# Reshaping a Nanobody Against a Paracoccaceae Restriction Endonuclease

The target is a restriction endonuclease from Paracoccaceae, possibly one domain of it.

Target sequence: MAQQIAVWGIHMGEHVAARPIELGYVAIGWPELGDLGQYPDREALKTALACTYPDKKPGALPVDAGTLFRFCREIRPGDIVIYPSKHDRMVNIGRLRGDYAHVPGDPDEYRNQRHVAWLGRFPRSNFSQSALNEIGSFITLFAVREHAAEFLDKVGLAVPQQPEAAPPFRKFPNSGRGQFRWPAPCAFSPMSFSR

Starting nanobody: QVQLVESGGGLVQPGGSLRLSCVDSRSISGVYEMNWYRQAPGKERELVAALFIAGTTHYADSVKGRFTISRDNAKNTVYLQMRDLKPEDTAVYYCNLKSEDVGGDDPWGQGTQVTVSS

Structure prediction before any mutation:
Amino acid sequence: MAQQIAVWGIHMGEHVAARPIELGYVAIGWPELGDLGQYPDREALKTALACTYPDKKPGALPVDAGTLFRFCREIRPGDIVIYPSKHDRMVNIGRLRGDYAHVPGDPDEYRNQRHVAWLGRFPRSNFSQSALNEIGSFITLFAVREHAAEFLDKVGLAVPQQPEAAPPFRKFPNSGRGQFRWPAPCAFSPMSFSR
Amino acid sequence: QVQLVESGGGLVQPGGSLRLSCVDSRSISGVYEMNWYRQAPGKERELVAALFIAGTTHYADSVKGRFTISRDNAKNTVYLQMRDLKPEDTAVYYCNLKSEDVGGDDPWGQGTQVTVSS
Repeated sequence: MAQQIAVWGIHMGEHVAARPIELGYVAIGWPELGDLGQYPDREALKTALACTYPDKKPGALPVDAGTLFRFCREIRPGDIVIYPSKHDRMVNIGRLRGDYAHVPGDPDEYRNQRHVAWLGRFPRSNFSQSALNEIGSFITLFAVREHAAEFLDKVGLAVPQQPEAAPPFRKFPNSGRGQFRWPAPCAFSPMSFSR
Repeated sequence: QVQLVESGGGLVQPGGSLRLSCVDSRSISGVYEMNWYRQAPGKERELVAALFIAGTTHYADSVKGRFTISRDNAKNTVYLQMRDLKPEDTAVYYCNLKSEDVGGDDPWGQGTQVTVSS
């Protein structure tokens, strides 16, 4: 079966200005975690987040870990990204290329990056309000499902064939099962050894 | 061996106009972004304009409203129409095509000099 292309929405801080468009990337924060490739799963990310950001509320850890894991592990080369840029209020649509990259010298402290081939930039007025609401998510990185066709059409792409409508309660419980274990809570410095 | 050829540069007075051309002699396939960059003496190369495969554009703030990027597919040519030129626009202008199909370096042209002087 042909692999379906996923569509992602991402938010970045206004301070990046046009750099993501001009230099061809999207990024997420959390620079103190170092190279995200060192974390094998969501549980390791949750543990690292708790150690690195001790003032963060426990309820935010699963959401942040999910964001980090999706960015590092779930996005595939060829997936589409929708980036609503804050500084100019445009909707940018691009194709993700390559794997996750750690960029330790990034001037915006956006050290966690993915390369993007930008396909087009569009005024927000080109989209329905419901599509704009979907990409207005408070989550930094999220799947775009309901309005994916509307965004893909702007860049001449078709929606991948979707399975039959999901059952009403197709949710998979988050497993509380075995996790990566640090030798002790917060025993590792996030800035410990590079290999 | 040359794949991209820029032309149309020259000496012009402030307020003048020029149209730069970039011809892709090898008809590179899979192009998703067509760009003009410039490099002034002592400065880093900077993006001036981009034309995306979807037909939409991006311009550096310093040239927005004065420069227009366009393409003639029949001639394999990308243009940069420059109007209301200023001394700050003095630079060597380079075109660049980004392609998903080329497994090597994205091609660059040799550049064309634009000098804006009274």

Every structure and every binding effect described here is a computer prediction; none has been measured in a laboratory.

## 1. p.Lys98Ile

The starting nanobody is the first working design, the one each variant is compared with until another replaces it. Counting straight along its chain, Lys98 lies in CDR3. It has no steady contact with the target. The swap trades a long, positively charged side chain for a compact, greasy one.

Predicted affinity falls sharply, and the working design stays as it is. The model no longer places the variant reliably on the target, so there are no new contacts to read. Since Lys98 touches nothing steadily, the old contacts don't explain the loss either.

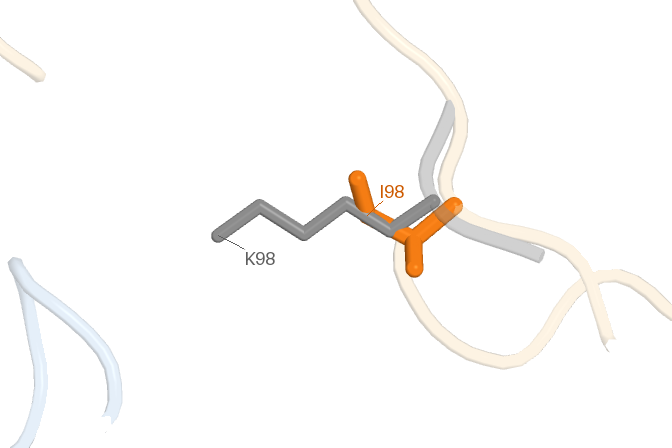
Close-up of p.Lys98Ile laid onto the earlier design's pose, with the old side chain in gray and the new one in orange; no target residue, which would be blue, is close enough to be drawn. Throughout, dashed lines are the polar contacts of just the one model drawn; some don't hold up in repeat predictions, and the text doesn't count them.

## 2. p.Glu33Tyr/p.Phe52Lys/p.Ile53Phe

Glu33, in CDR1, only grazes the target's Trp118. In CDR2, Phe52 lies against the target's Trp118, Leu119, Gly120 and Arg121, while Ile53 rests on Leu119. The swaps put an aromatic ring at 33, a positive charge at 52 and a larger, aromatic side chain at 53.

This variant is predicted to bind much worse, so it is not carried forward. No dependable placement comes out of the model. One likely contributor is Lys52, which gives up an aromatic surface and brings a positive charge towards the target's Arg121, but the three swaps can't be separated.

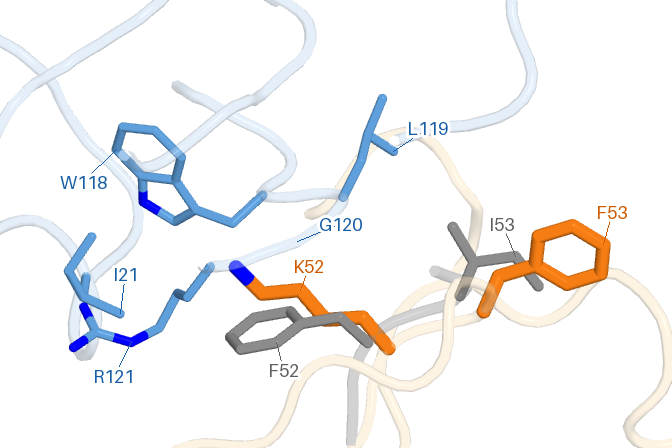
Close-up of p.Phe52Lys and p.Ile53Phe laid onto the earlier design's pose, with the target's Ile21, Trp118, Leu119, Gly120 and Arg121.

## 3. p.Ala54Gly

Ala54 is in CDR2. Its backbone hydrogen-bonds to the backbone of the target's Leu119, and its small side chain sits against Phe122 and Val155. Glycine removes that side chain and nothing else.

The swap is predicted to be strongly deleterious, and the working design is kept. The variant has no trustworthy pose. Glycine offers no side chain to meet Phe122 and Val155 and makes the loop more flexible, which may be enough to unsettle this stretch.

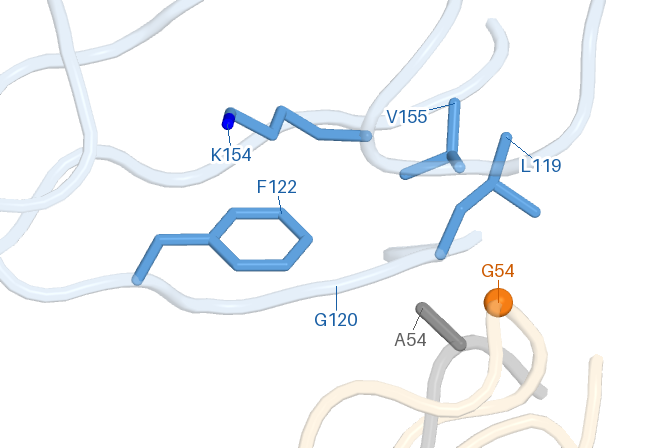
Close-up of p.Ala54Gly, with the target's Leu119, Gly120, Phe122, Lys154 and Val155.

## 4. p.Phe52Arg/p.Thr56Ala/p.Thr57Gly

All three positions are in CDR2. Phe52 covers the target's Trp118, Leu119, Gly120 and Arg121. The side chain of Thr56 hydrogen-bonds to the backbone of Arg121 and also touches Phe122. Thr57 makes only slight contact with Arg121.

The modelled interaction gets far weaker, and the variant is dropped. Again the model can't settle on a position for the binder. Arg52 would bring a positive charge near the target's Arg121, and Ala56 has no hydroxyl for the hydrogen bond. Either could plausibly hurt, though the variant doesn't say which matters more.

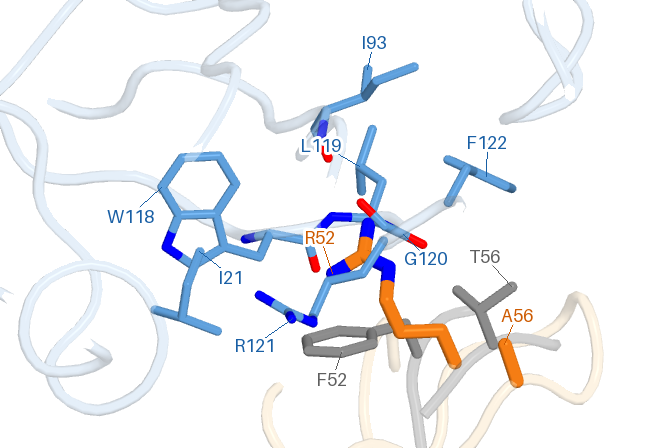
Close-up of p.Phe52Arg and p.Thr56Ala laid onto the earlier design's pose, with the target's Ile21, Ile93, Trp118, Leu119, Gly120, Arg121 and Phe122.

## 5. p.Glu33Gln

Glu33 in CDR1 comes up again, this time alone. It has only a glancing contact with the target's Trp118. Glutamine is nearly the same size and still polar, but carries no charge.

Predicted affinity rises, and p.Glu33Gln becomes part of the working design. Gln33 has the same light contact with Trp118 as Glu33 did, so the contacts alone don't account for the gain.

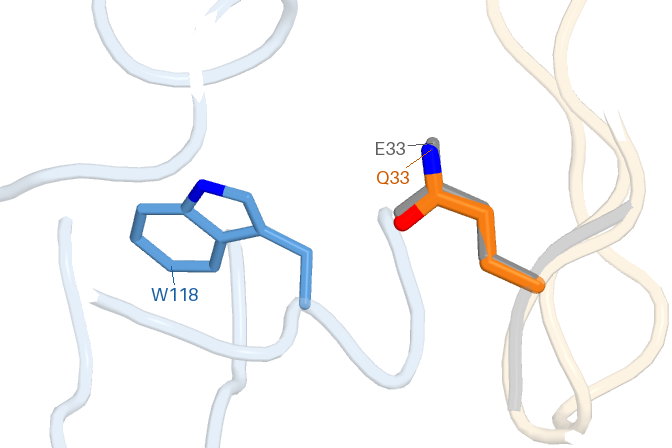
Close-up of p.Glu33Gln, with the target's Trp118.

## 6. p.Tyr32Leu/p.Ala54Trp/p.Glu100Met

In the working design, Tyr32 of CDR1 hydrogen-bonds to the target's Arg97 and lies against Ala117. Ala54 of CDR2 keeps its backbone pairing with Leu119 and its contact with Phe122. Glu100 of CDR3 forms a salt bridge with Arg95. The swaps bring in two greasy side chains and, at 54, a very large aromatic one.

The combination is predicted to diminish binding greatly, so the working design is unchanged. The variant's placement is too uncertain to interpret. Leucine and methionine can't replace the hydrogen bond and the salt bridge to the target's arginines, and tryptophan is far bulkier than alanine; the damage can't be divided among them.

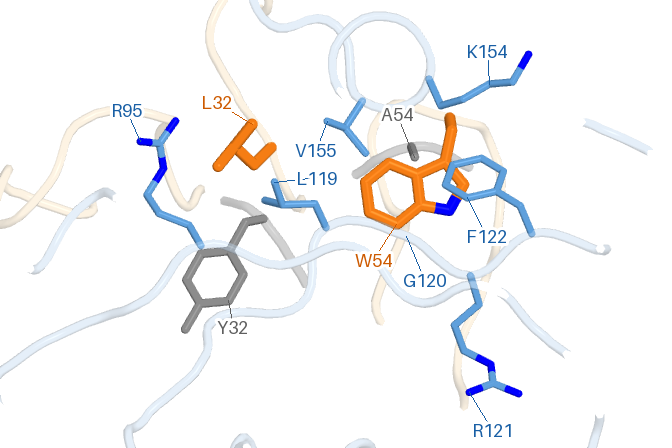
Close-up of p.Ala54Trp and p.Tyr32Leu, with the target's Arg95, Leu119, Gly120, Arg121, Phe122, Lys154 and Val155.

## 7. p.Thr56Asp/p.His58Tyr/p.Glu100Trp

Thr56 and His58 are in CDR2. The first hydrogen-bonds through its side chain to the backbone of the target's Arg121; the second hydrogen-bonds to the target's Glu22 and rests against it. In CDR3, Glu100 is salt-bridged to Arg95.

This variant is predicted to bind far worse and goes no further. No firm pose emerges. Uncharged Trp100 can't form the salt bridge with Arg95, a plausible part of the loss, but the swaps at 56 and 58 came with it and none can be singled out.

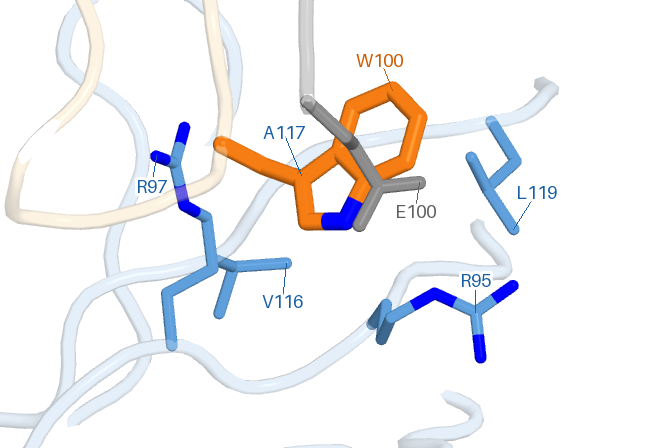
Close-up of p.Glu100Trp laid onto the earlier design's pose, with the target's Arg95, Arg97, Val116, Ala117 and Leu119.

## 8. p.Val102Pro

Val102 is in CDR3 and, in the working design, makes no steady contact with the target. Proline is similarly nonpolar but stiffens the backbone.

The swap is predicted to be neutral, and the working design stands. Pro102 has no steady contact either, which fits a position that does little at this stage.

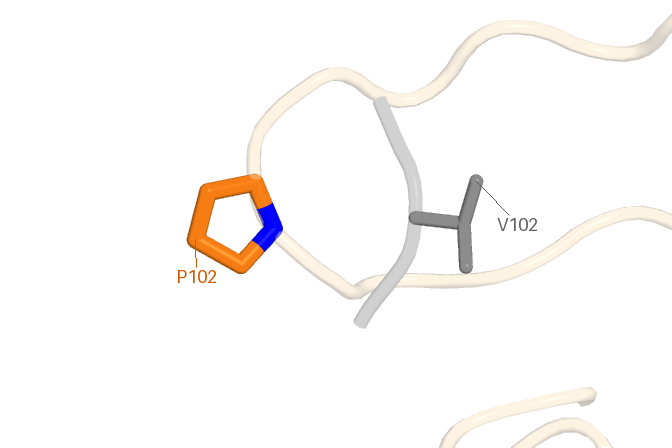
Close-up of p.Val102Pro, with the old binder laid onto the new pose; no target residue is close enough to be drawn.

## 9. p.Gly103Asn

Next door in CDR3, Gly103 also lacks a steady target contact. Asparagine gives it a polar side chain.

Predicted binding hardly moves, so Gly103 is retained. Asn103 just reaches the target's Arg97, a contact probably too slight to count for much.

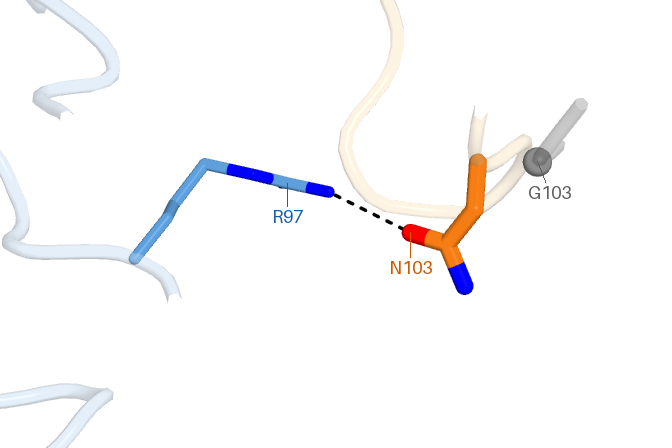
Close-up of p.Gly103Asn, with the target's Arg97.

## 10. p.Tyr32Glu/p.His58Tyr/p.Lys98Ile

Tyr32 in CDR1 hydrogen-bonds to the target's Arg97 and touches Ala117. His58 in CDR2 hydrogen-bonds to Glu22 and rests on it. Lys98 in CDR3 has no steady partner. The swaps place a negative charge at 32, an aromatic ring with a hydroxyl at 58 and a greasy side chain at 98.

This combination is predicted to boost binding, and all three swaps enter the working design. Glu32 now forms a salt bridge with the target's Arg95 and also touches Leu119. Tyr58 keeps the hydrogen bond to Glu22 and spreads over Ala18, Ile21 and Arg121 as well. Ile98 lies against Arg97.

There are changes elsewhere too. The side chain of Gln33 hydrogen-bonds to the backbone of Trp118, and the backbones of Ser99 and Asp101 hydrogen-bond to Arg97, while Glu100 loses its salt bridge with Arg95. A negative charge at 32 suits the target's positive arginines, which may help. The gain still belongs to the set: p.Lys98Ile was strongly unfavorable alone in the starting design, and the other two have not been tested singly.

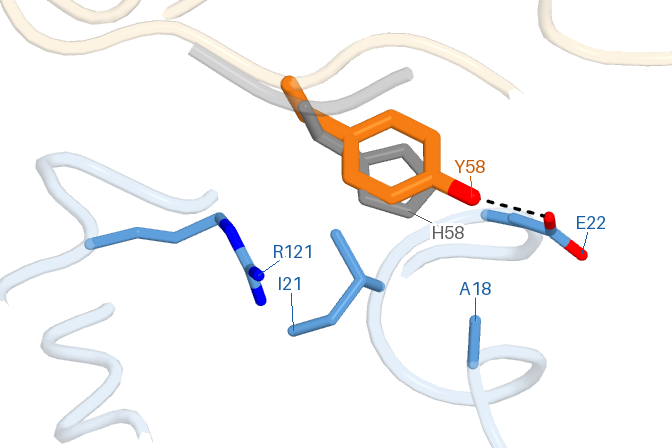
Close-up of p.His58Tyr, with the target's Ala18, Ile21, Glu22 and Arg121.

## 11. p.Ile98Glu/p.Asp101Gln/p.Val102Asp

All three residues are in CDR3. In the new working design, Ile98 lies against the target's Arg97, the backbone of Asp101 hydrogen-bonds to Arg97, and Val102 nestles among Pro77, Arg95 and Arg97.

The variant is predicted to bind worse, and the working design is kept. Glu98 hydrogen-bonds to the target's His115, but Gln101 and Asp102 have no steady contact. Glu32 gains a salt bridge with Arg97, while Asp106 loses its own. The likeliest reading is that the new polar contacts don't repay the lost CDR3 ones, with no single swap to blame.

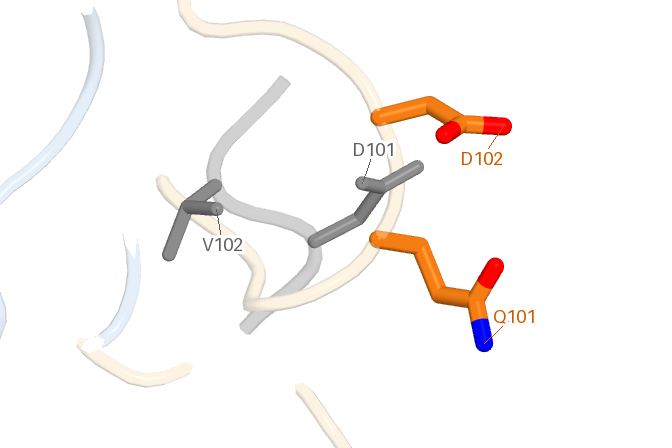
Close-up of p.Val102Asp and p.Asp101Gln, with the old binder laid onto the new pose; no target residue is close enough to be drawn.

## 12. p.Ile53Arg

Ile53, in CDR2, rests on the target's Leu119. Arginine is longer and positively charged.

Predicted affinity is essentially unchanged, so Ile53 remains. Arg53 still touches Leu119, reaches Leu157, and hydrogen-bonds through its side chain to the backbones of Val155 and Gly156. The backbone at 53 also pairs with that of Leu119. Against this, the new charge sits close to the target's Arg95, and that repulsion may cancel what the added contacts bring.

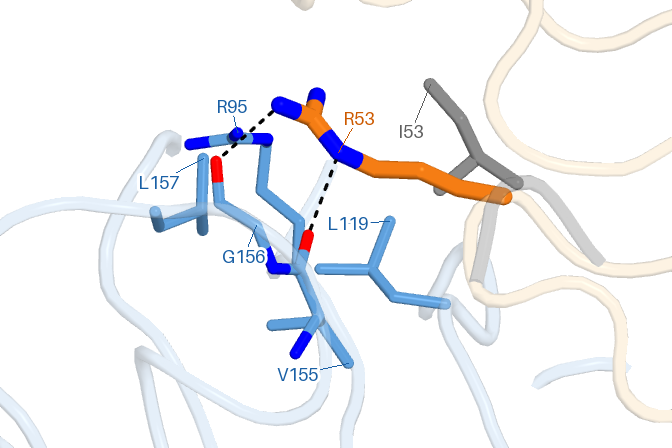
Close-up of p.Ile53Arg, with the target's Arg95, Leu119, Val155, Gly156 and Leu157.

## 13. p.Ala54Tyr/p.Thr56His/p.Asp106Glu

Ala54 pairs by its backbone with the target's Leu119 and touches Phe122 and Val155. Thr56 hydrogen-bonds to the backbone of Arg121 and touches Phe122. Asp106, in CDR3, forms a salt bridge with Arg97. The first two swaps add aromatic bulk to CDR2; the third keeps the negative charge on a longer side chain.

The modelled interaction gets much weaker, and none of the swaps is adopted. The variant can't be placed with any assurance. Tyrosine is much larger than alanine and may not fit at 54, but the other two changes could also contribute.

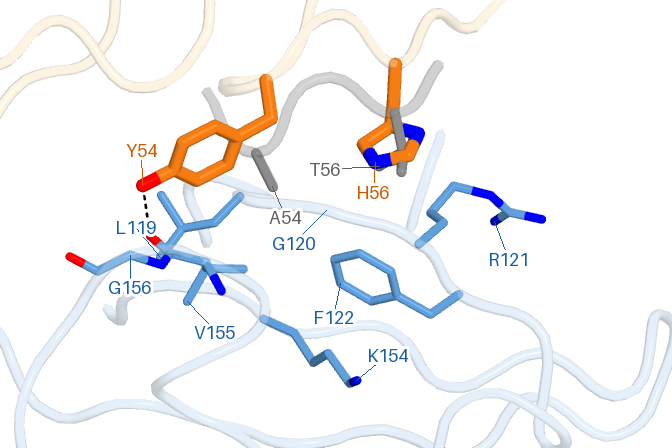
Close-up of p.Ala54Tyr and p.Thr56His, with the target's Leu119, Gly120, Arg121, Phe122, Lys154, Val155 and Gly156.

## 14. p.Val102Trp

Val102 now touches the target's Pro77, Arg95 and Arg97. Tryptophan offers a much larger aromatic surface at the same CDR3 position.

The swap is predicted to be neutral, and valine stays. Trp102 has no steady contact with the target, and the backbone hydrogen bonds from Ser99 and Asp101 to Arg97 disappear. Glu100, however, regains its salt bridge with Arg95, which may offset those losses.

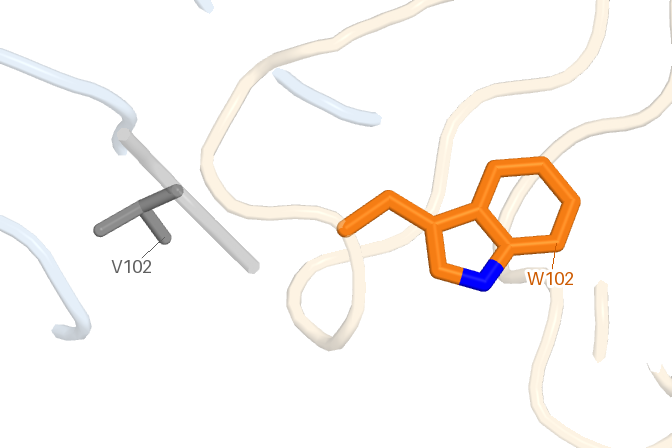
Close-up of p.Val102Trp, with the old binder laid onto the new pose; no target residue is close enough to be drawn.

## 15. p.Thr56Val/p.Ser99Asn/p.Asp106Ser

Thr56 uses its side chain to hydrogen-bond to the backbone of the target's Arg121. Ser99 uses its backbone to hydrogen-bond to Arg97, and Asp106 is salt-bridged to Arg97. Valine is close to threonine in size but has no hydroxyl; serine at 106 has no charge.

Together the swaps are predicted to be severely deleterious, and the working design is unchanged. The binder's position is no longer predicted with confidence. Val56 can't make the side-chain hydrogen bond and Ser106 can't make the salt bridge, so both are reasonable suspects.

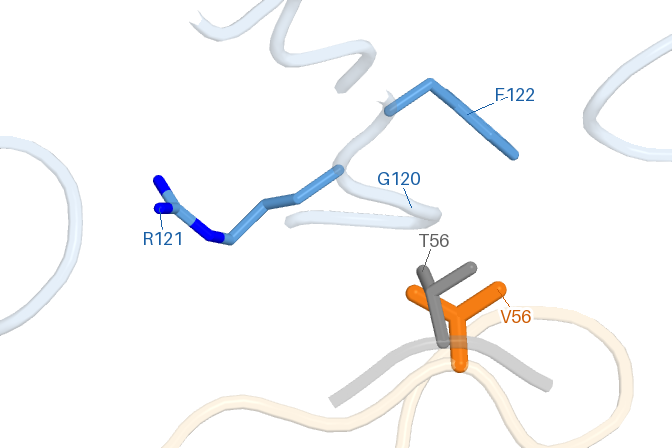
Close-up of p.Thr56Val laid onto the earlier design's pose, with the target's Gly120, Arg121 and Phe122.

## 16. p.Gln33Leu/p.Ile98Asp/p.Val102Glu

The side chain of Gln33 hydrogen-bonds to the backbone of the target's Trp118. Ile98 lies against Arg97, and Val102 touches Pro77, Arg95 and Arg97. The swaps remove a polar group from CDR1 and add two negative charges to CDR3.

Predicted affinity drops steeply, and the variant is set aside. The model gives no pose worth reading. Leu33 can't make the hydrogen bond to Trp118, one possible cause. The acids might have been expected to suit the nearby arginines, but they don't rescue the combination.

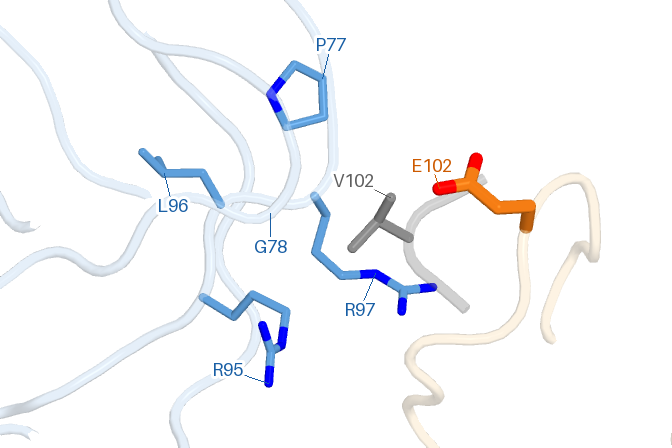
Close-up of p.Val102Glu laid onto the earlier design's pose, with the target's Pro77, Gly78, Arg95, Leu96 and Arg97.

## 17. p.Ala54Ile

Ala54 returns alone, with its backbone paired to the target's Leu119 and its side chain against Phe122 and Val155. Isoleucine is also nonpolar, but larger.

The swap is predicted to be highly unfavorable, so alanine stays. Here the contacts survive: Ile54 keeps the backbone pairing, still meets Phe122 and Val155, and adds Gly120. The contact pattern therefore doesn't explain the drop, though the extra bulk may strain a tight spot.

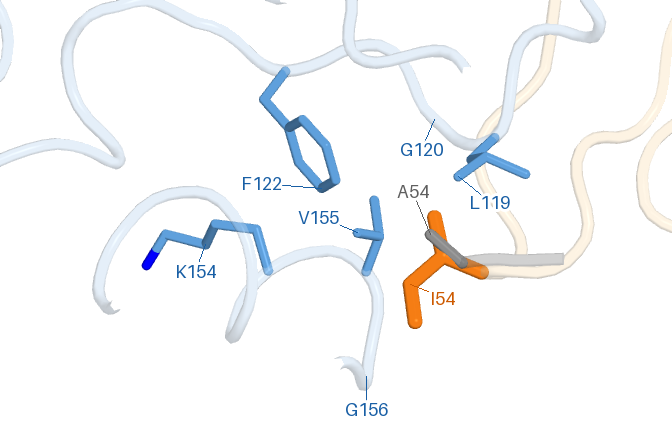
Close-up of p.Ala54Ile, with the target's Leu119, Gly120, Phe122, Lys154, Val155 and Gly156.

## 18. p.Ser99Trp

Ser99, in CDR3, hydrogen-bonds through its backbone to the target's Arg97. Tryptophan changes the side chain dramatically but leaves a backbone able to do the same.

Predicted binding is about the same, and serine is retained. Trp99 keeps the backbone hydrogen bond. Around it, Glu100 regains its salt bridge with Arg95, while Val102 loses contact with Arg97 and Asp106 loses its salt bridge there. These gains and losses may roughly balance.

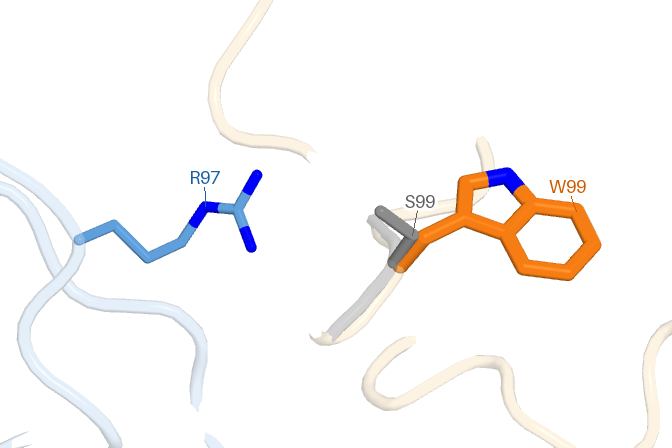
Close-up of p.Ser99Trp, with the target's Arg97.

## The final design

The best design overall carries p.Tyr32Glu, p.Glu33Gln, p.His58Tyr and p.Lys98Ile, and is predicted to bind far better than the starting nanobody.

Final nanobody: QVQLVESGGGLVQPGGSLRLSCVDSRSISGVEQMNWYRQAPGKERELVAALFIAGTTYYADSVKGRFTISRDNAKNTVYLQMRDLKPEDTAVYYCNLISEDVGGDDPWGQGTQVTVSS

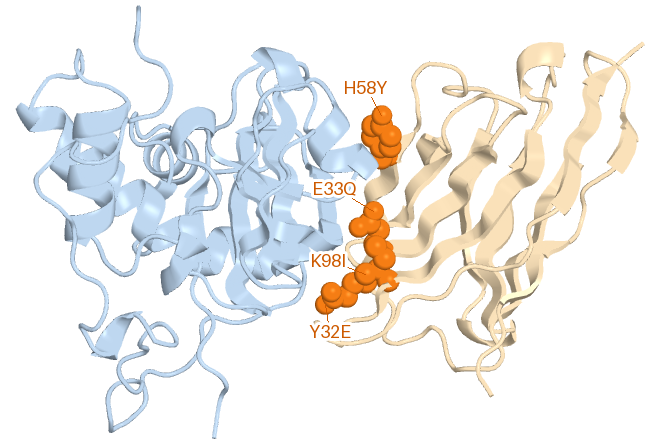
The whole final complex, with the target in pale blue, the binder in pale orange and the side chains that differ from the start as orange spheres.

## What this target wants from a binder

The predictions favor a CDR2 that fits closely along the target's Trp118 to Phe122 stretch. Position 54 has the clearest evidence: alanine is preferred, and glycine and isoleucine each fail badly alone. Larger aromatics there also appear only in failed combinations. Position 52 seems to want an aromatic side chain and to suffer from a positive charge, and 56 seems to want threonine, whose hydroxyl serves the target's Arg121 backbone. Both lessons rest on combined swaps. Position 53 is more forgiving, since arginine matches isoleucine.

At 58, tyrosine covers more of the target around Glu22 than histidine does, though it has succeeded only alongside other swaps. At 33, glutamine is favored over glutamate.

The target's Arg95 and Arg97 call for negative charge in the right place. Glu32 and Asp106 supply it in the final design, but acids at 98 and 102 occur only in losing combinations, so charge alone is not enough. Isoleucine at 98 depends on its surroundings: harmful alone in the starting design, it is part of a winning set later. Positions 99, 102 and 103 tolerate some single swaps, making them poor places to expect large gains.

The predictions advise against resizing 54, putting a positive charge at 52 or giving up the hydroxyl at 56.